# A Minibinder Against a Bacterial KTSC Domain

The starting design was an 83-residue minibinder that rested its third and fourth helices against a bacterial KTSC domain-containing protein.

Target: MEPYKNIDGDSGVSAYEIGTDFIRVQFSSGAIYLYTYTSAGEANIEHMKVLARQGNGLNSFINTNVRKLYERRER

Starting design: SMSLVDLVAAGDEREAFRRLGDAVREAVRRGLLNKREASRFLYATLDEILRDLRRRGKMSGREGTQFAQRFSPFANRVLASLQ

This is the structural model for those sequences.
């Protein structure tokens, strides 16, 4: 997984992994969630990839737009 | 002619969005992109704009997040306009 830059220093996201049709997100708690095109929709996944690479706004986006749209919790 | 990144840097976001939307609709009309490819193209373009502006020192992380928030409804409107 890639470390999340957390540019503003206030995010609950610590790491992420990007694939073609998914993003896996690790939170500060240690929880890991898998979001896929199937579970969250392509537009949401592509938006999440942009925010993950930017290192800002991913946690807020998840809570606002895809809070329950993970395919599974992996930890 | 100004690039999309140059338009955004100059504060001309509306024109940047209009040009991008027109280009995507034209590419789909000509069969160069399907709807899924258009979605990926739109967000790849967003990522490129943000990376370029960050590299130039013209956009903070917070400004980039706010720009992406404004980009999302625009992208949805373009995609909804496609067959």
């Amino acid at each position: 997984m890639e470390p999340y830059k957390n540019i503003d220093g206030d995010s609950g996201v610590s790491a992420y992994e990007i694939g073609t049709d998914f993003i896996r997100v690790q939170f500060s708690s240690g929880a890991i969630y898998l979001y896929t095109y199937t579970s969250a929709g392509e537009a949401n996944i592509e938006h999440m990839k942009v925010l993950a690479r930017q290192g800002n706004g991913l946690n807020s986006f998840i809570n606002t737009n895809v809070r329950k749209l993970y395919e599974r919790r992996e930890r | 002619s100004m690039s999309l990144v140059d338009l955004v840097a100059a504060g001309d976001e509306r024109e940047a969005f209009r040009r991008l939307g027109d280009a995507v609709r034209e590419a789909v009309r000509r069969g160069l992109l399907n709807k899924r490819e258009a979605s990926r193209f739109l967000y790849a373009t967003l990522d490129e704009i943000l990376r370029d502006l960050r590299r130039r020192g013209k956009m903070s992380g917070r400004e980039g997040t706010q720009f992406a928030q404004r980009f999302s409804p625009f992208a949805n409107r373009v995609l909804a306009s496609l067959q």

All structures and outcomes were computed rather than measured, with each effect inferred by comparing predicted interfaces.

Along binder helix 3, Arg36 and Arg40 formed salt bridges with target Glu42. Tyr43 lay against target Glu46 and His47, Leu46 against target Val50, and Leu50 against target Gln54. From helix 4, Gly61 and Thr65 hydrogen-bonded to Asn56 in a target loop.

Each design was made from, and compared with, the best one so far, called the baseline. Residues belong to the binder unless marked as the target's.

## Around target Gln54 and Asn56

Serine in place of Asp47 was likely a major setback. Aspartate had only grazed target Val50, Arg53 and Gln54, yet the variant had no reliable placement on the target. Those light contacts did not explain so large a loss.

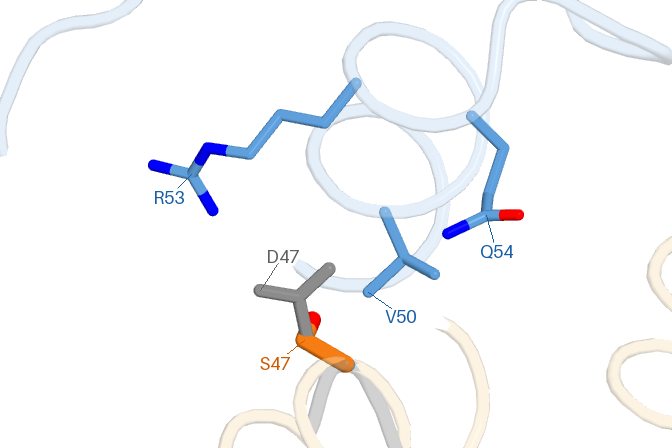
Serine (orange) in place of Asp47 (gray), overlaid on the baseline pose, with target Val50, Arg53 and Gln54 (blue). These views use one predicted model apiece and draw its polar contacts as dashes; the text goes by what most predictions agree on, which may be fewer bonds.

The variant with proline in place of Leu50 and glutamate in place of Arg54 was predicted to bind far less strongly. Leucine had packed against target Gln54 and arginine had hydrogen-bonded to it, but now no convincing complex emerged. Either a proline-disrupted helix or the reversed charge could have been responsible.

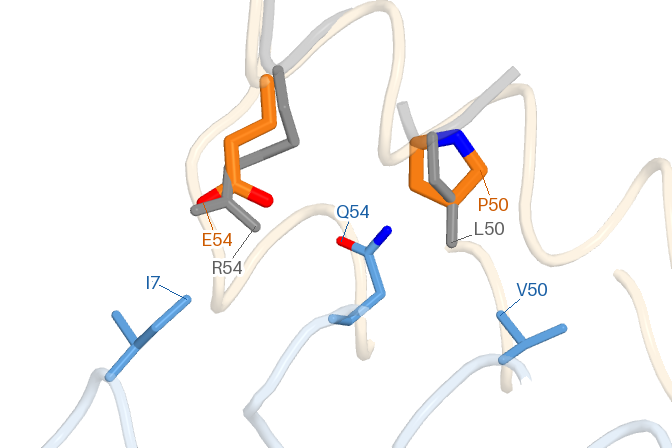
Proline and glutamate in place of Leu50 and Arg54, overlaid beside target Ile7, Val50 and Gln54.

Owing to valine in place of Thr65, the modelled complex weakened sharply, and its arrangement became uncertain. Threonine had hydrogen-bonded to target Asn56, including its backbone. Valine has a similar shape but no hydroxyl, which suggested that this polar group mattered.

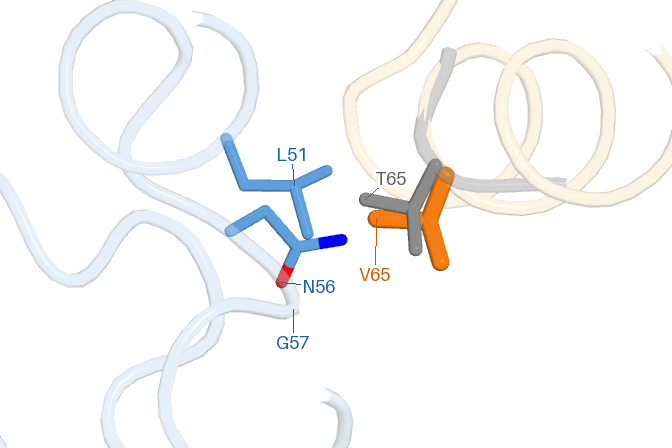
Valine in place of Thr65, overlaid beside target Leu51, Asn56 and Gly57.

My read on threonine in place of Arg51 was a large gain in predicted affinity. Arginine had sat near another positive charge, target Arg53, whereas threonine hydrogen-bonded to target Gln54. Tyr43 also reached target Val50 and Asp47 gained a backbone hydrogen bond with target Gln54, although Arg40 lost its salt bridge. Relieving the repulsion plausibly let the helix settle better. This design became the baseline.

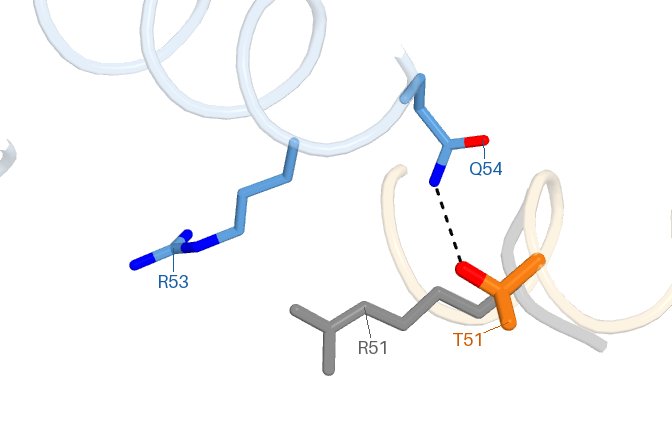
Threonine in place of Arg51, with target Arg53 and Gln54.

## The target helix and its neighboring loops

Glycine in place of Tyr43, together with arginine in place of Leu50, badly hurt predicted binding. Tyrosine had covered target Glu46, His47 and Val50, and leucine had met target Gln54. Without them the binder found no dependable position, perhaps through lost packing, though neither edit could be blamed alone.

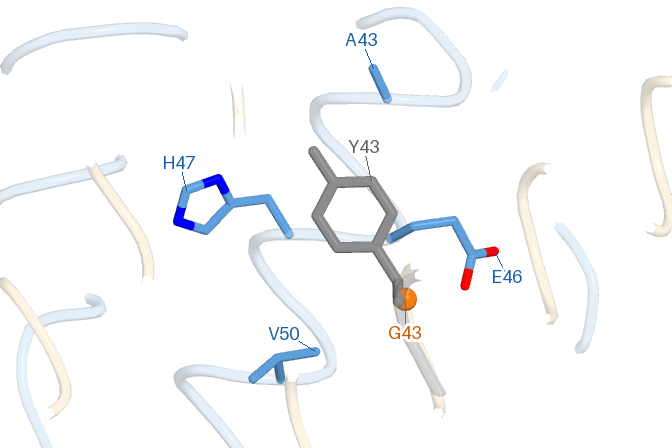
Glycine in place of Tyr43, overlaid beside target Ala43, Glu46, His47 and Val50.

Valine in place of Leu46 with histidine in place of Thr65 was likely a severe setback. The shorter valine scarcely reached target Val50, and Asp47 also lost its packing there. Histidine leaned on target Gly57 but gave up threonine's hydrogen bonds to target Asn56. Both sites may have contributed.

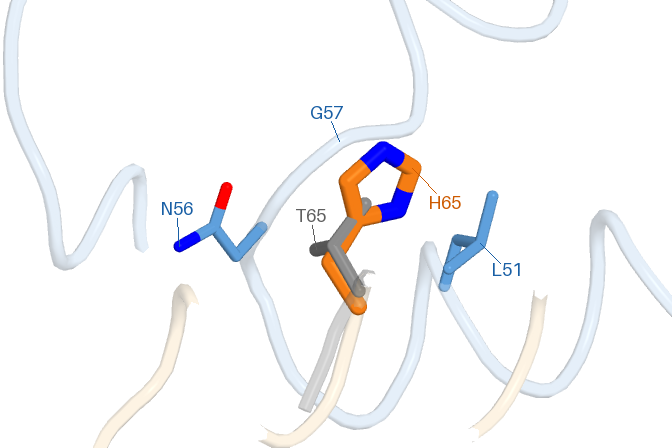
Histidine in place of Thr65, with target Leu51, Asn56 and Gly57.

The variant with isoleucine in place of Arg54 was expected to bind much more weakly. In this baseline, arginine only brushed target Ile7 and Gln54, so its contacts left unexplained why the variant could not be placed with confidence.

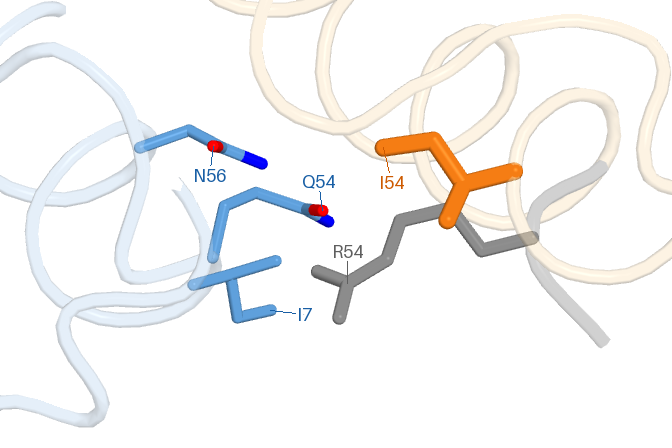
Isoleucine in place of Arg54, with target Ile7, Gln54 and Asn56.

## Around target His47

Owing to arginine in place of Lys35 and alanine in place of Ser72, the predicted complex strengthened. Position 35 made no lasting target contact before or after, and position 72 skimmed target His47 in both. Alanine's preference for helices may have helped, but the contacts gave no explanation and the edits were never separated. Both entered the baseline.

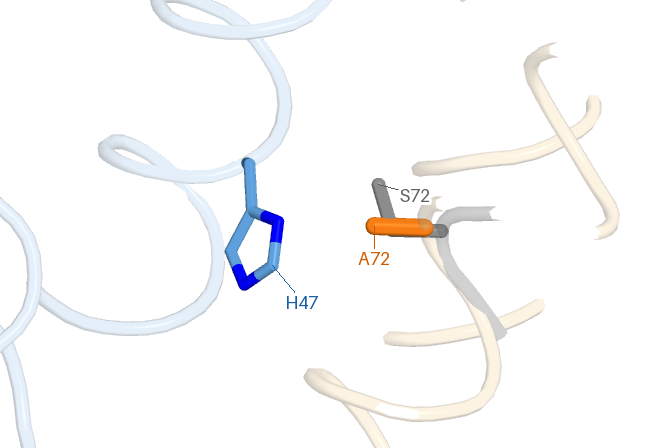
Alanine in place of Ser72, with target His47.

Phenylalanine in place of Leu46 greatly hurt modelled binding. The ring spread beyond target Val50 to target His47 and Leu51, and Gln69 gained a hydrogen bond to target Ser60. However, Arg36 and Arg40 lost contacts with target Tyr37, and Thr65 lost its bond to the backbone of target Asn56. The extra bulk may have shifted the whole binder.

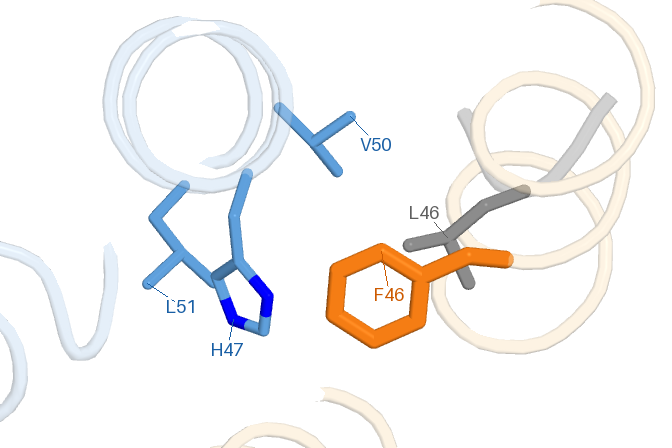
Phenylalanine in place of Leu46, with target His47, Val50 and Leu51.

Leucine in place of Gln69 was likely a wash, and it was not kept. Both side chains lightly touched target His47, and leucine added only a glancing contact with target Phe61, apparently too little to matter.

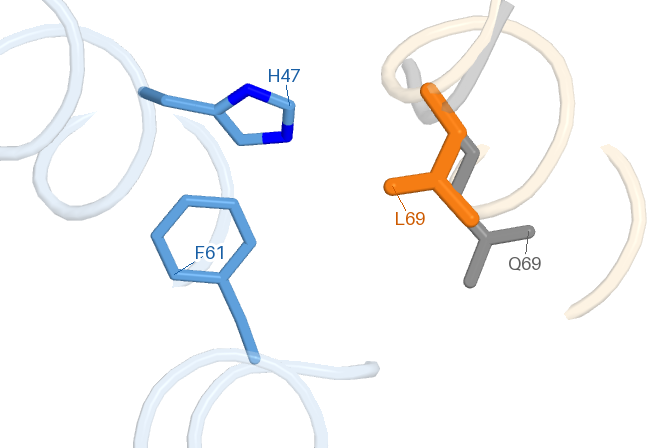
Leucine in place of Gln69, with target His47 and Phe61.

## From target Tyr37 to Gln54

The variant with threonine in place of Arg40 was predicted to bind less strongly. Arginine had lain against target Tyr37 and hydrogen-bonded to it. Threonine held no consistent contact, presumably because it was too short.

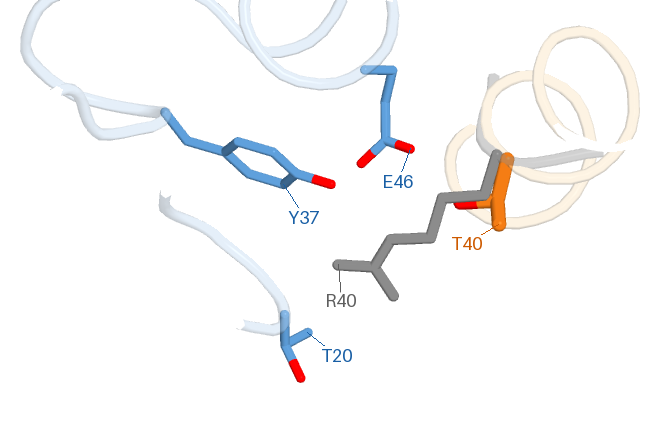
Threonine in place of Arg40, with target Thr20, Tyr37 and Glu46.

I read aspartate in place of Leu46 as a large loss in computed affinity. Leucine's packing against target Val50 gave way to an uncertain pose. Burying a carboxylate against a nonpolar side chain is costly, which could explain the result.

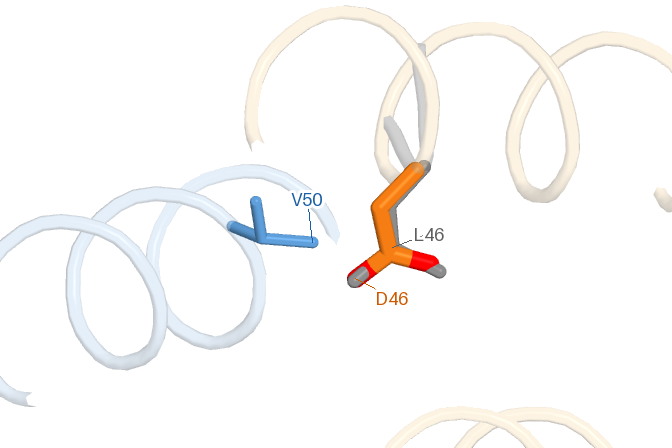
Aspartate in place of Leu46, overlaid beside target Val50.

With asparagine in place of Thr51 and threonine in place of Ala68, the computed complex weakened greatly. Asparagine kept the hydrogen bond to target Gln54, while Thr68 pressed on target His47 and Leu51, which alanine had only skimmed. Asp47 lost its packing on target Val50 and its backbone bond with target Gln54, and Arg54 approached the like-charged target Lys5. Crowding at position 68 was plausible, but this pair did not isolate it.

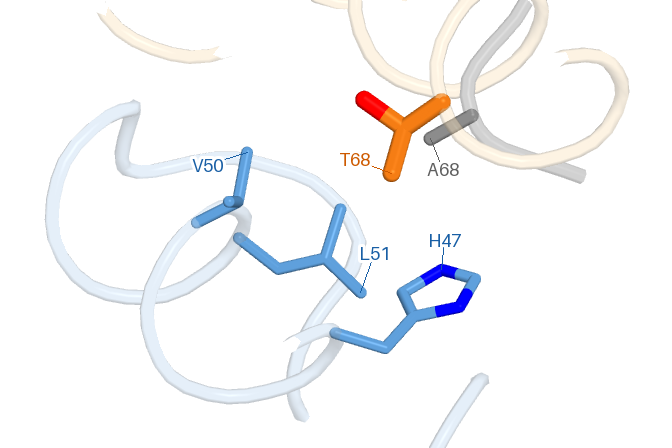
Threonine in place of Ala68, with target His47, Val50 and Leu51.

Threonine in place of Leu50 was predicted to hurt binding severely, and no trustworthy pose remained. Leucine had rested against target Gln54. Threonine, shorter and less suited to a helix, probably could not supply that packing.

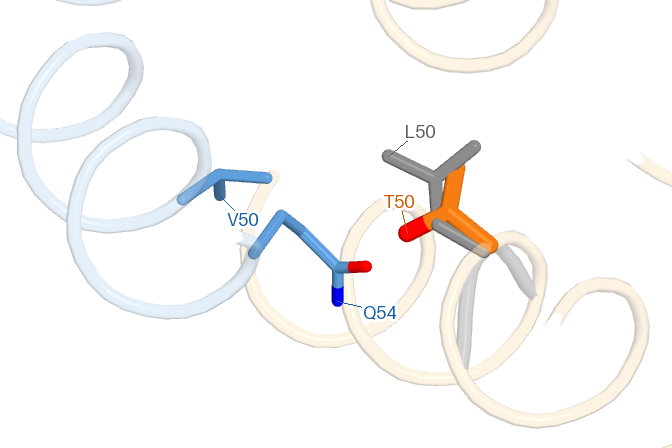
Threonine in place of Leu50, overlaid beside target Val50 and Gln54.

## Beside target Glu42

Leucine in place of Ser39 was likely an improvement. Serine had hardly reached target Glu42 and Glu46, whereas leucine nestled against both and against target Ala43. Thr65 also gained packing on target Gly57. Glutamate has a nonpolar stretch below its charged tip, which may be why leucine suited this acidic patch. The edit joined the baseline.

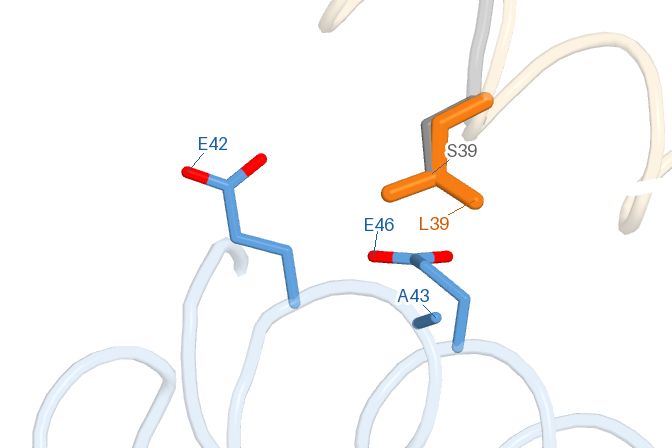
Leucine in place of Ser39, with target Glu42, Ala43 and Glu46.

The variant with leucine in place of Arg36 was predicted to bind about as strongly as the baseline. Leucine stayed against target Tyr37 and traded the salt bridge with target Glu42 for packing, apparently an even exchange. Arginine was retained.

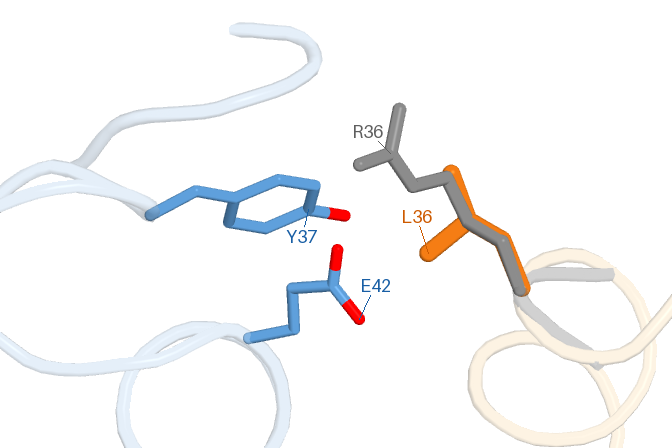
Leucine in place of Arg36, with target Tyr37 and Glu42.

## The middle of the target helix

Owing to asparagine in place of Ala68, the predicted complex weakened. Alanine had sat lightly by target His47 and Leu51. Asparagine pressed against the latter, while Thr65 lost its bond to the backbone of target Asn56 and its packing on target Gly57. A larger residue may have nudged helix 4 off the loop, consistent with the earlier Thr68 design.

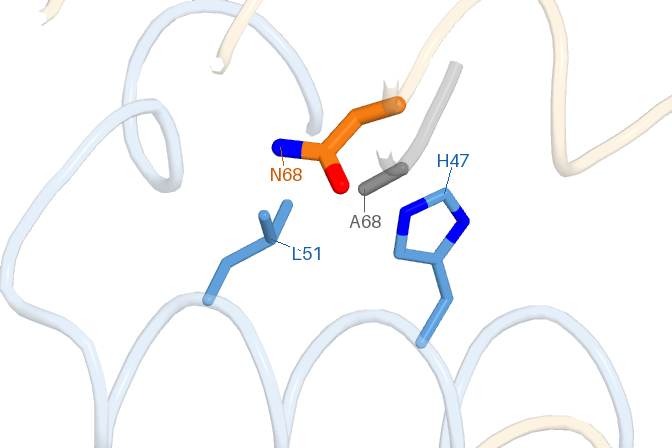
Asparagine in place of Ala68, with target His47 and Leu51.

My read on glutamine in place of Tyr43 was a steep loss in expected affinity. Glutamine still met target Glu46 and His47, even hydrogen-bonding to the histidine, but no longer covered target Val50. Arg36 and Arg40 exchanged packing on target Tyr37 for contacts with target Glu42, Gln69 bonded to target Ser60, and Thr65 lost its bond to the backbone of target Asn56. The aromatic ring seemed to help align the interface.

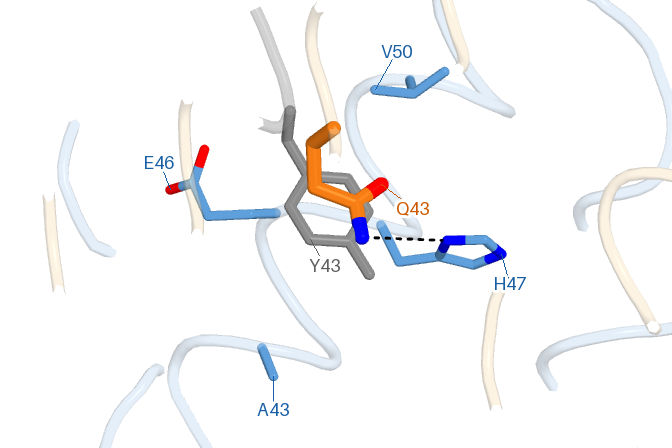
Glutamine in place of Tyr43, with target Ala43, Glu46, His47 and Val50.

## The whole interface

The best design carried Arg35, Leu39, Thr51 and Ala72. Its interface was confidently modelled, and its predicted binding was far better than that of the start.

Final design: SMSLVDLVAAGDEREAFRRLGDAVREAVRRGLLNRREALRFLYATLDEILTDLRRRGKMSGREGTQFAQRFAPFANRVLASLQ

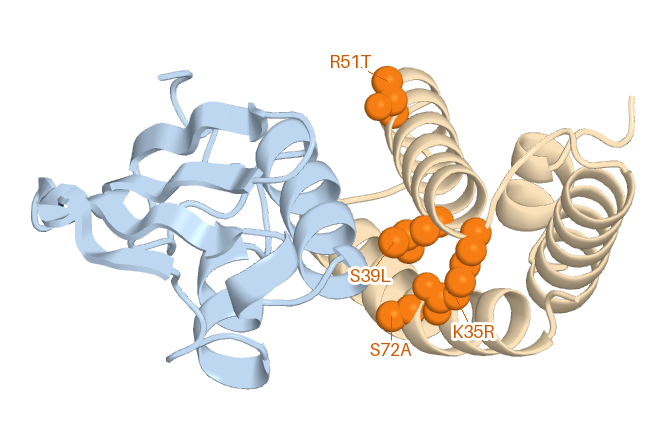
The final complex, with the target pale blue, the binder pale orange and side chains that differ from the start as orange spheres.

The predictions favored a packing stripe along helix 3, with leucine at 39, 46 and 50 and tyrosine at 43. Around it they favored polar anchors: Arg40 against target Tyr37 and Glu46, Asp47 and Thr51 at target Gln54, and Gly61 and Thr65 at target Asn56. Arg54, which ended against target Ile7, was also worth keeping, as was a small alanine at 68. Positions 36 and 69 tolerated leucine.

They disfavored a positive charge beside target Arg53, a negative charge or aromatic ring at 46, and loss of the ring at 43 or the hydroxyl at 65. Added packing was favored where it filled open space, as at 39, but not where it cost Thr65 part of its hold on the target loop.